Student: Which surface of the target does the binder cover?

Tutor: The target is a bacterial addiction module toxin. The binder, a nanobody, covers a helical face where hydrophobic side chains lie among lysines and arginines, along with the neighbouring N-terminal strand. The structures are predictions, and every effect on binding comes from a calculation on the interface rather than from an experiment.

Student: Here are the sequences, numbered sequentially along each chain rather than by an antibody scheme.

Target: MYQVILEEPVQRQIRKLDPFVQKRLFRALVKLEKNPRAAGTKKLRGINDLYRLRVGDFRVLYQIEDDKLFVLVVALGHRRDIYRF

Starting nanobody: QVQLVESGGGLVRTGGSLRLSCAASGSLTDMHVMKWYRQAPGLQREWIATITSGEPITYASSVEGRFTGSRENEETVYLYLNNLEPEDTAVYYCEVRDLLKGESYWGQGTQVTVSS

Predicted complex (target, then binder):
Amino acid sequence: MYQVILEEPVQRQIRKLDPFVQKRLFRALVKLEKNPRAAGTKKLRGINDLYRLRVGDFRVLYQIEDDKLFVLVVALGHRRDIYRF
Amino acid sequence: QVQLVESGGGLVRTGGSLRLSCAASGSLTDMHVMKWYRQAPGLQREWIATITSGEPITYASSVEGRFTGSRENEETVYLYLNNLEPEDTAVYYCEVRDLLKGESYWGQGTQVTVSS
Repeated sequence: MYQVILEEPVQRQIRKLDPFVQKRLFRALVKLEKNPRAAGTKKLRGINDLYRLRVGDFRVLYQIEDDKLFVLVVALGHRRDIYRF
Repeated sequence: QVQLVESGGGLVRTGGSLRLSCAASGSLTDMHVMKWYRQAPGLQREWIATITSGEPITYASSVEGRFTGSRENEETVYLYLNNLEPEDTAVYYCEVRDLLKGESYWGQGTQVTVSS
């Protein structure tokens, strides 16, 4: 069972979102705790430890630390703001 | 700050059932995740179940099919322990995790003892 941890910039971004979007993101993040490599996730090219999860119009970037069972969420971005990834 | 109280433990025979409850005091939101753990003597704490608002409850494979969680409200969850075996003997804990802040709060635990 992994533990999801949000980096502080991601925490600040989520706090600014409307409650419905926050709840949707948190439901998706909790599912990563059981399987961070489940269907709907993608390992990104050129960055060995980086994965992407799509949640509606948002993209969640995260790293998996299997030795410590952590999923570190390093970025959150809207699909219209590609350069933030 | 969140304070947690587990209850419902006790002594039961093999094959028996118990209902555990976890009541939280303080400000919980949909961004809090409630979890059940247990710790048998001499062993590490074992994750049992995760209860997230609006989602099906997830279980550890060791208890799936025998234990059933439920949520009464935002501050109270239950764990129904069915078909208990001596190896289920442990202190059962609930945890509330604030995913946004990365903070965890634990109760003092409730003892479950299963006799043969």

What does the first trial, Leu99→Arg + Leu100→Met, do?

Tutor: Both leucines are in the binder's CDR3 and rest on target Phe26. Leu100 also touches target Gln11, Ile14 and Arg15. The variant is predicted to bind more weakly, so the start remains the running best. No reliable pose emerges. Arginine may be unwelcome on this hydrophobic patch, but the two mutations cannot be separated.

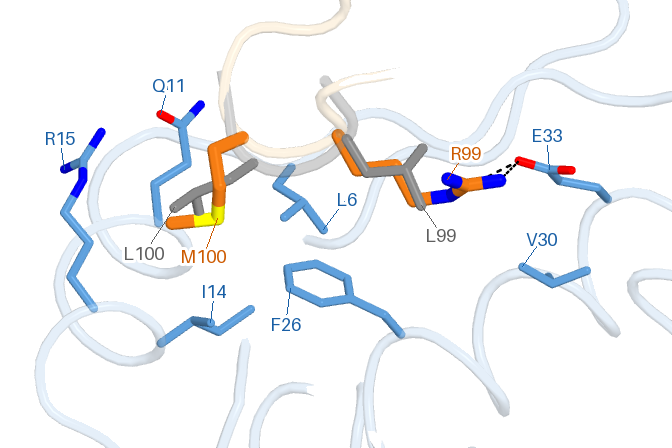
Leu99→Arg + Leu100→Met near target Ile14, Arg15 and Phe26, with old side chains gray, new ones orange and target residues blue. Here and below, any dashes link polar atoms that lie close in one sampled model; the description keeps to bonds found in a majority of the models.

Student: What about Asp30→Asn + Leu100→Thr?

Tutor: Asp30, in CDR1, forms a salt bridge with target Lys23, and Leu100 sits as before. Predicted binding is essentially unchanged, and neither mutation is kept. Asn30 loses the bridge, while Thr100 retreats to target Arg15, making a backbone hydrogen bond. Binder Met31 now reaches target Ile14, which may compensate.

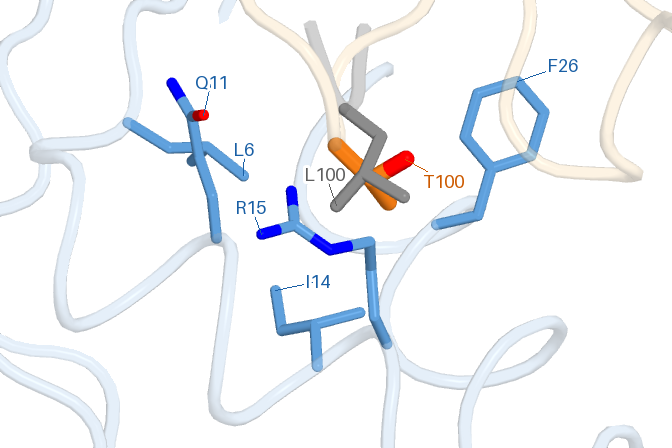
Leu100→Thr, with target Gln11, Ile14, Arg15 and Phe26.

Student: And Thr58→Ser?

Tutor: Thr58, in CDR2, only grazes target Lys34. There is no real change in predicted binding, so the running best stands. Serine grazes the same lysine, suggesting that the missing methyl group contributes little.

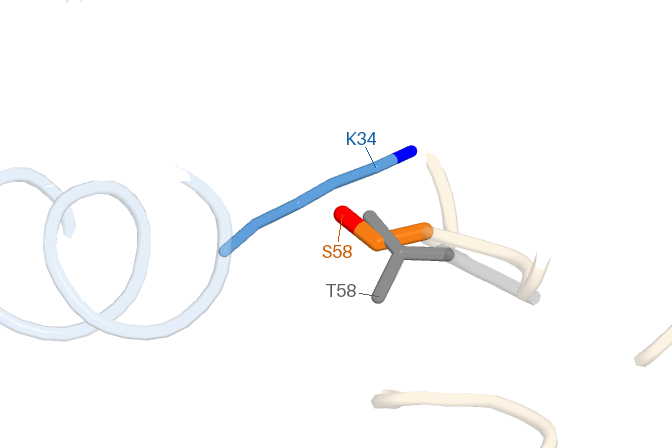
Thr58→Ser beside target Lys34.

Student: What happens with Leu99→Met?

Tutor: Leu99 lies against target Phe26. This design is predicted to bind more tightly and becomes the running best. Met99 keeps Phe26 and extends to target Leu29, Val30 and Glu33. Its longer, flexible, uncharged side chain probably fills the hydrophobic patch better, outweighing a lost salt bridge between binder Glu55 and target Lys31.

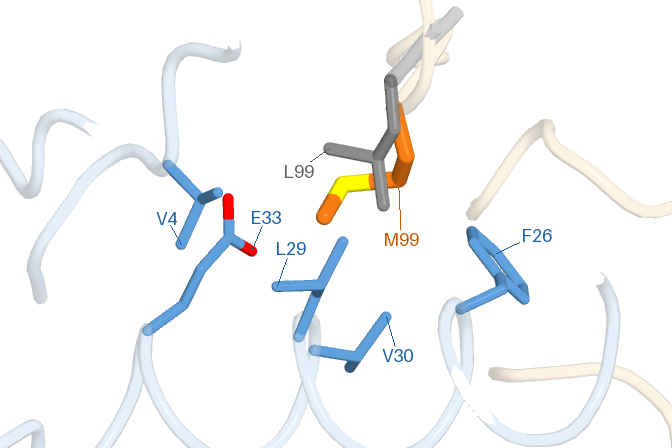
Leu99→Met, with target Phe26, Leu29, Val30 and Glu33.

Student: How does Arg97→Trp fare?

Tutor: Arg97, in CDR3, lies against target Gln3, hydrogen-bonds to the backbone of target Val4 and forms a salt bridge with target Glu33. Predicted binding is sharply reduced, and the mutation is dropped. The complex has no dependable pose. Perhaps the broad, rigid double ring cannot fit beside the strand.

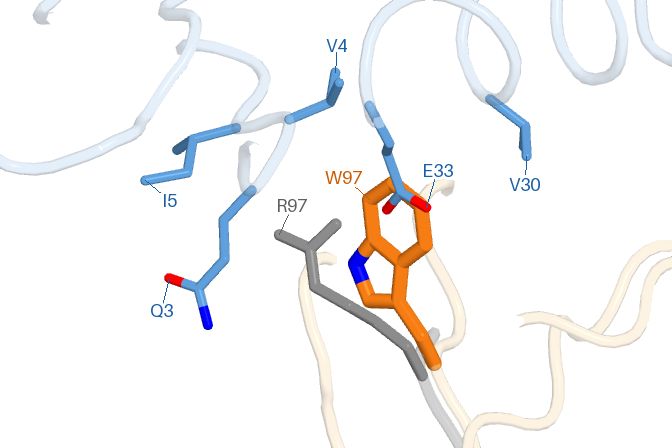
Arg97→Trp, with target Gln3, Val4 and Glu33.

Student: What of Ser53→Val + Glu95→Leu?

Tutor: In the running best, Ser53 in CDR2 just brushes target Arg27, and Glu95 at the base of CDR3 brushes target Gln3. The pair is predicted to bind far more weakly and is discarded. No trustworthy pose is found, and such faint contacts do not explain the loss.

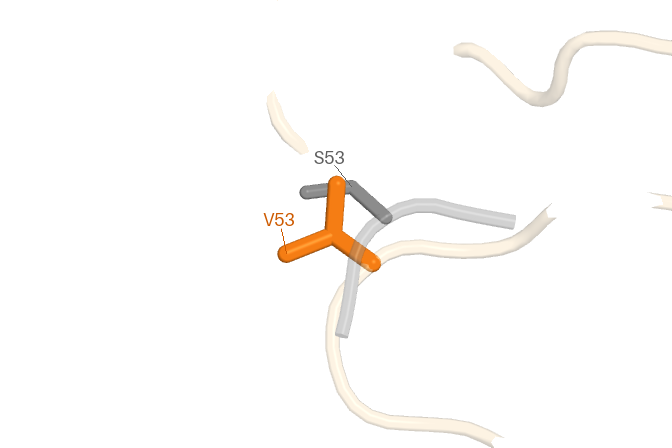
Ser53→Val, with no target residue close enough to draw.

Student: And Tyr59→Phe + Ser104→Pro?

Tutor: Tyr59 in CDR2 skims target Lys34, and Ser104 in CDR3 skims target Gln3. Predicted binding is reduced, so both stay as they were. Phe59 still skims the lysine, while Pro104 has no steady contact. Binder Leu100 trades packing on target Gln11 for a backbone hydrogen bond. Proline might distort CDR3, though that is unproven.

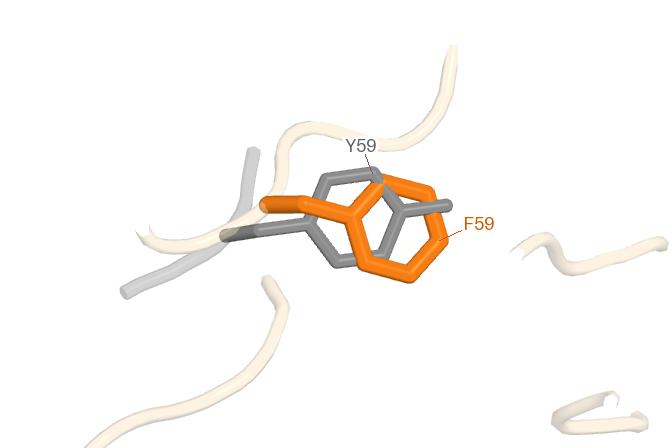
Tyr59→Phe, with no target residue near enough to show.

Student: What does Asp30→Gly + Arg97→Tyr do?

Tutor: It replaces Asp30, paired with target Lys23, and Arg97, which links target Gln3, Val4 and Glu33. The design is predicted to bind much more tightly, and both mutations enter the running best. Gly30 hardly meets target Phe26, while Tyr97 preserves the Gln3 packing and the hydrogen bond to the Val4 backbone. Both salt bridges go, as does one from binder Lys35 to target Glu33. However, binder Met31, Thr52 and Met99 gain target Ile14, Val30 and Leu6 respectively, although Met99 leaves Val30. The binder may settle into better hydrophobic packing, but neither mutation can take the credit alone.

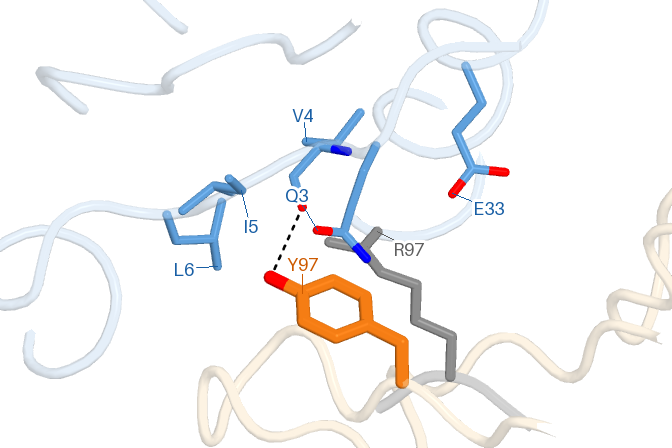
Arg97→Tyr, with target Gln3, Val4, Leu6 and Glu33.

Student: How about Gly30→Lys + Thr58→Lys?

Tutor: Gly30 is just within reach of target Phe26, and Thr58 of target Met1. Predicted binding is greatly reduced, and neither lysine is retained. There is no reliable pose to inspect, but added positive charge plausibly meets repulsion from target Lys23 and Lys34.

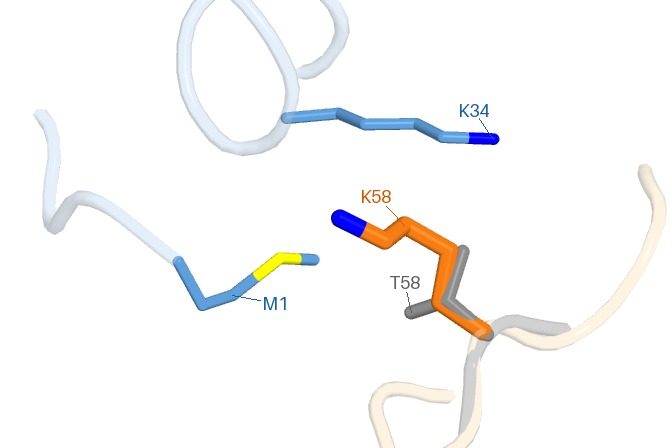
Thr58→Lys laid onto the earlier design's pose, with target Met1 and Lys34.

Student: And Thr50→Ile + Glu95→Tyr?

Tutor: Thr50, in CDR2, lightly touches target Met1 and Glu33, and Glu95 lightly touches target Gln3. Predicted binding stays about level, leaving the running best in place. Ile50 packs against Met1, Tyr95 remains marginal, and binder Thr58 gains a hydrogen bond to target Lys34. These contacts at the rim seem to add little.

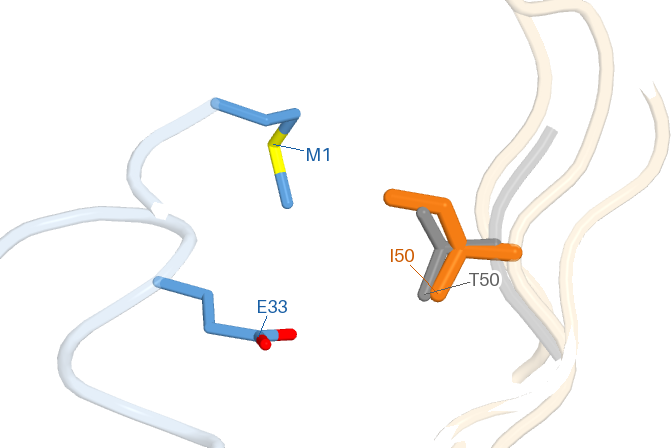
Thr50→Ile, with target Met1 and Glu33.

Student: What comes of Gly30→Phe + Gly54→Ile?

Tutor: Gly30 grazes target Phe26, and Gly54, in CDR2, has no stable contact. Predicted binding is improved, making this the running best. Phe30 lies against target Gln22, Lys23 and Phe26, while Ile54 covers target Phe26, Arg27 and Val30. Both probably bury helix surface that glycine leaves open, including the hydrocarbon stems of lysine and arginine. Binder Lys35 also regains target Glu33 and hydrogen-bonds to the backbone of target Tyr2, although Tyr97 loses its hydrogen bond.

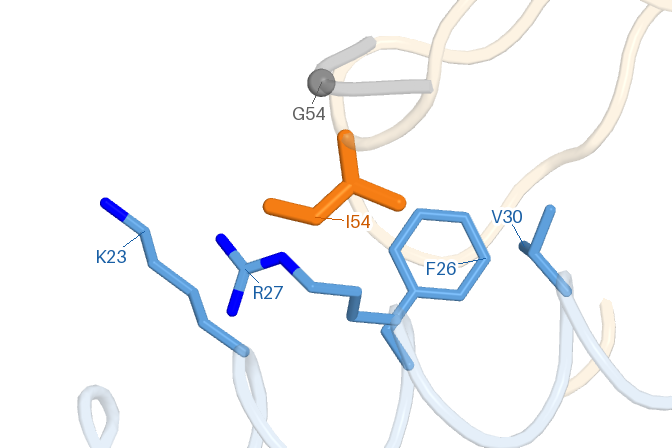
Gly54→Ile, with target Lys23, Phe26, Arg27 and Val30.

Student: What about His32→Asn + Thr50→Tyr?

Tutor: His32, in CDR1, brushes target Phe26, and Thr50 brushes target Met1 and Glu33. The variant is predicted to bind about as tightly and is not carried forward. Asn32 stays peripheral. Tyr50 contacts target Met1, Val30 and Lys34 and hydrogen-bonds to Glu33, but binder Lys35 loses its bonds to target Tyr2 and Glu33. The gains and losses may cancel.

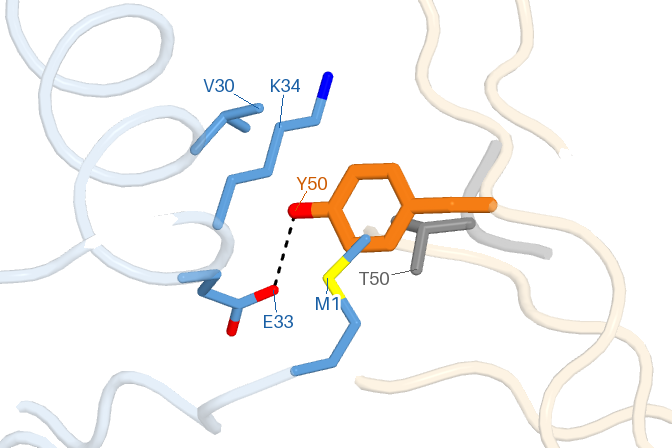
Thr50→Tyr, with target Met1, Val30, Glu33 and Lys34.

Student: And Phe30→His?

Tutor: Phe30 spans target Gln22, Lys23 and Phe26. With histidine, the design is predicted to bind much more weakly, so phenylalanine stays. His30 touches and hydrogen-bonds to Gln22 but gives up Lys23 and Phe26. In this design, a polar contact apparently cannot replace that packing.

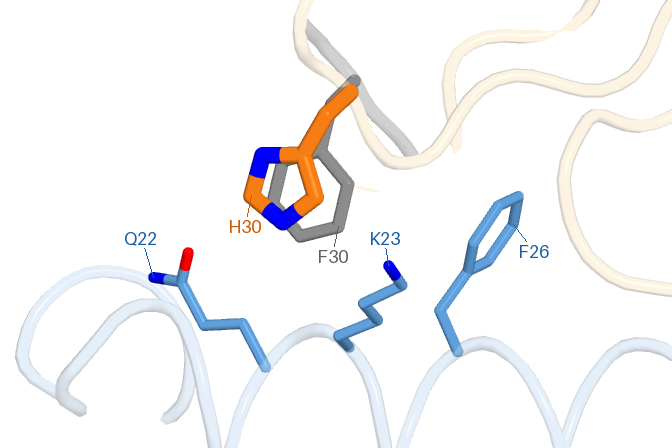
Phe30→His, with target Gln22, Lys23 and Phe26.

Student: What does Phe30→Tyr + Val33→Pro give?

Tutor: Phe30 sits as just described, and binder Val33, also in CDR1, rests on target Phe26. Predicted binding is heavily reduced, and the pair is set aside. No convincing pose results. The added hydroxyl may fit poorly, or proline may reshape the loop, so this does not rule out tyrosine alone.

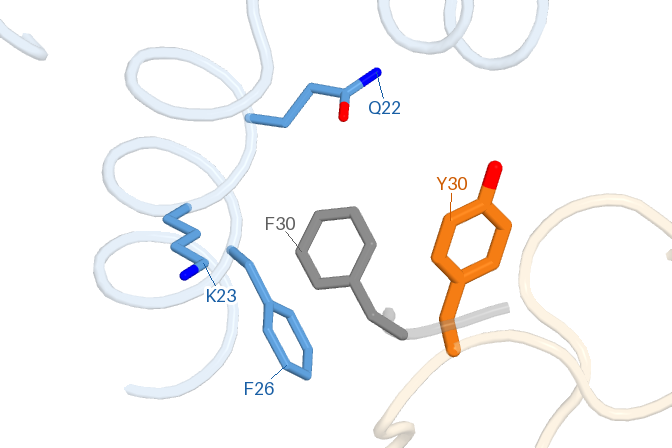
Phe30→Tyr laid onto the earlier design's pose, with target Gln22, Lys23 and Phe26.

Student: And Phe30→His + Gly102→Thr?

Tutor: Besides Phe30 on the helix, this alters Gly102 in CDR3, which skims target Gln11. The variant is predicted to bind far more weakly, and the running best holds. Thr102 hydrogen-bonds to Gln11, but His30 only grazes target Phe26. Since histidine alone is also costly, the lost phenylalanine packing is the likely cause.

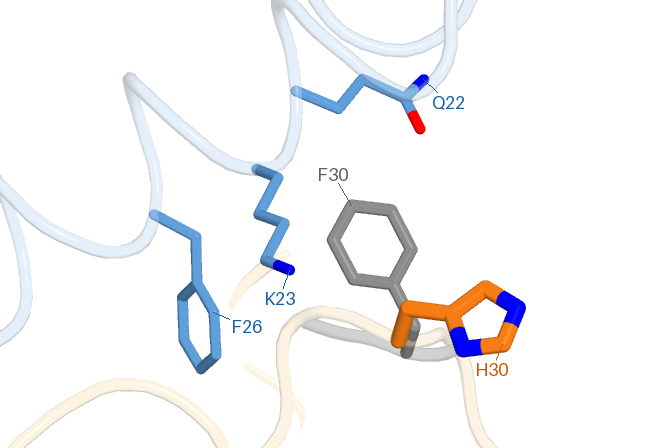
Phe30→His in the double mutant, with target Gln22, Lys23 and Phe26.

Student: How does Tyr97→Val turn out?

Tutor: Tyr97 lies against target Gln3. Predicted binding is strongly reduced, so tyrosine remains. The pose becomes uncertain. Valine is probably too short to reach the strand. Given the tryptophan result, this position seems to need both reach and a suitable shape, which arginine and tyrosine supply.

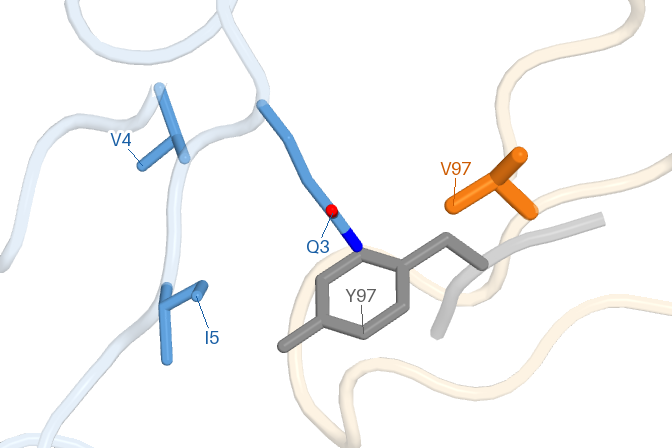
Tyr97→Val, with target Gln3, Val4 and Ile5.

Student: What about Ile54→Asp + Glu55→Asp?

Tutor: Ile54 covers target Phe26, Arg27 and Val30. Its CDR2 neighbour Glu55 lies along target Arg27, Val30 and Lys31, forming a salt bridge with Arg27. This design is predicted to bind much more weakly and is not adopted. Asp54 takes over the bridge but abandons Phe26 and Val30, Asp55 scarcely reaches Val30, and binder Phe30 loses Phe26. Matching the target's charge seemingly cannot repay the lost packing.

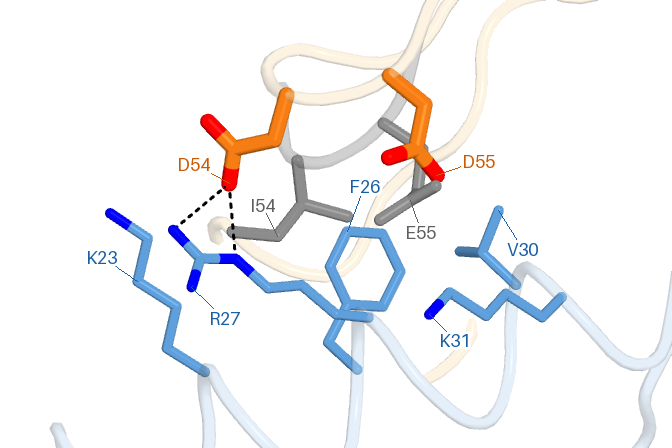
Ile54→Asp + Glu55→Asp, with target Phe26, Arg27, Val30 and Lys31.

Student: Which design is best overall, then?

Tutor: The one carrying Asp30→Phe + Gly54→Ile + Arg97→Tyr + Leu99→Met. It has a confidently modelled interface and is predicted to bind far more tightly than the start.

Final nanobody: QVQLVESGGGLVRTGGSLRLSCAASGSLTFMHVMKWYRQAPGLQREWIATITSIEPITYASSVEGRFTGSRENEETVYLYLNNLEPEDTAVYYCEVYDMLKGESYWGQGTQVTVSS

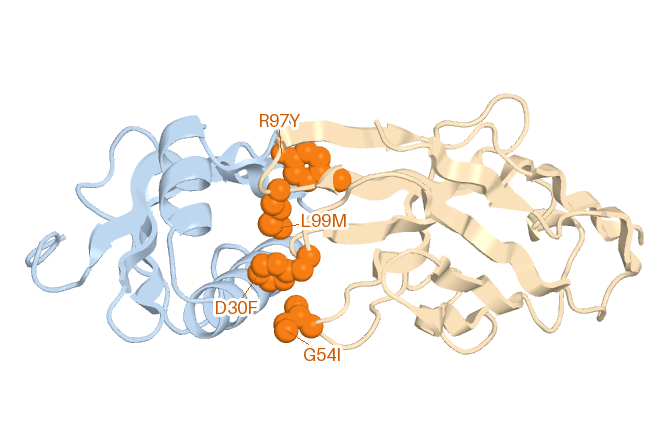
The final complex, with the target pale blue, the binder pale orange and side chains that differ from the start as orange spheres.

Student: What does this target want from a binder?

Tutor: The predictions favor hydrophobic cover around target Phe26, supplied by binder Phe30, Met31, Val33, Ile54 and Met99, with Leu100 over target Ile14 and Arg15. They favor flexible methionine at 99, phenylalanine over histidine at 30, and tyrosine at 97 against the strand, though tyrosine and Ile54 each arrive alongside another mutation. Charged contacts flank this core, with binder Glu55 meeting target Arg27 and binder Lys35 meeting target Glu33. Position 50 appears tolerant, with little to gain.

Avoid tryptophan or valine at 97. Evidence from paired mutations also argues against added positive charge, short acidic side chains at 54 and 55, and prolines in the binding loops. Above all, the predictions disfavor trading hydrophobic packing around target Phe26 for a hydrogen bond or salt bridge.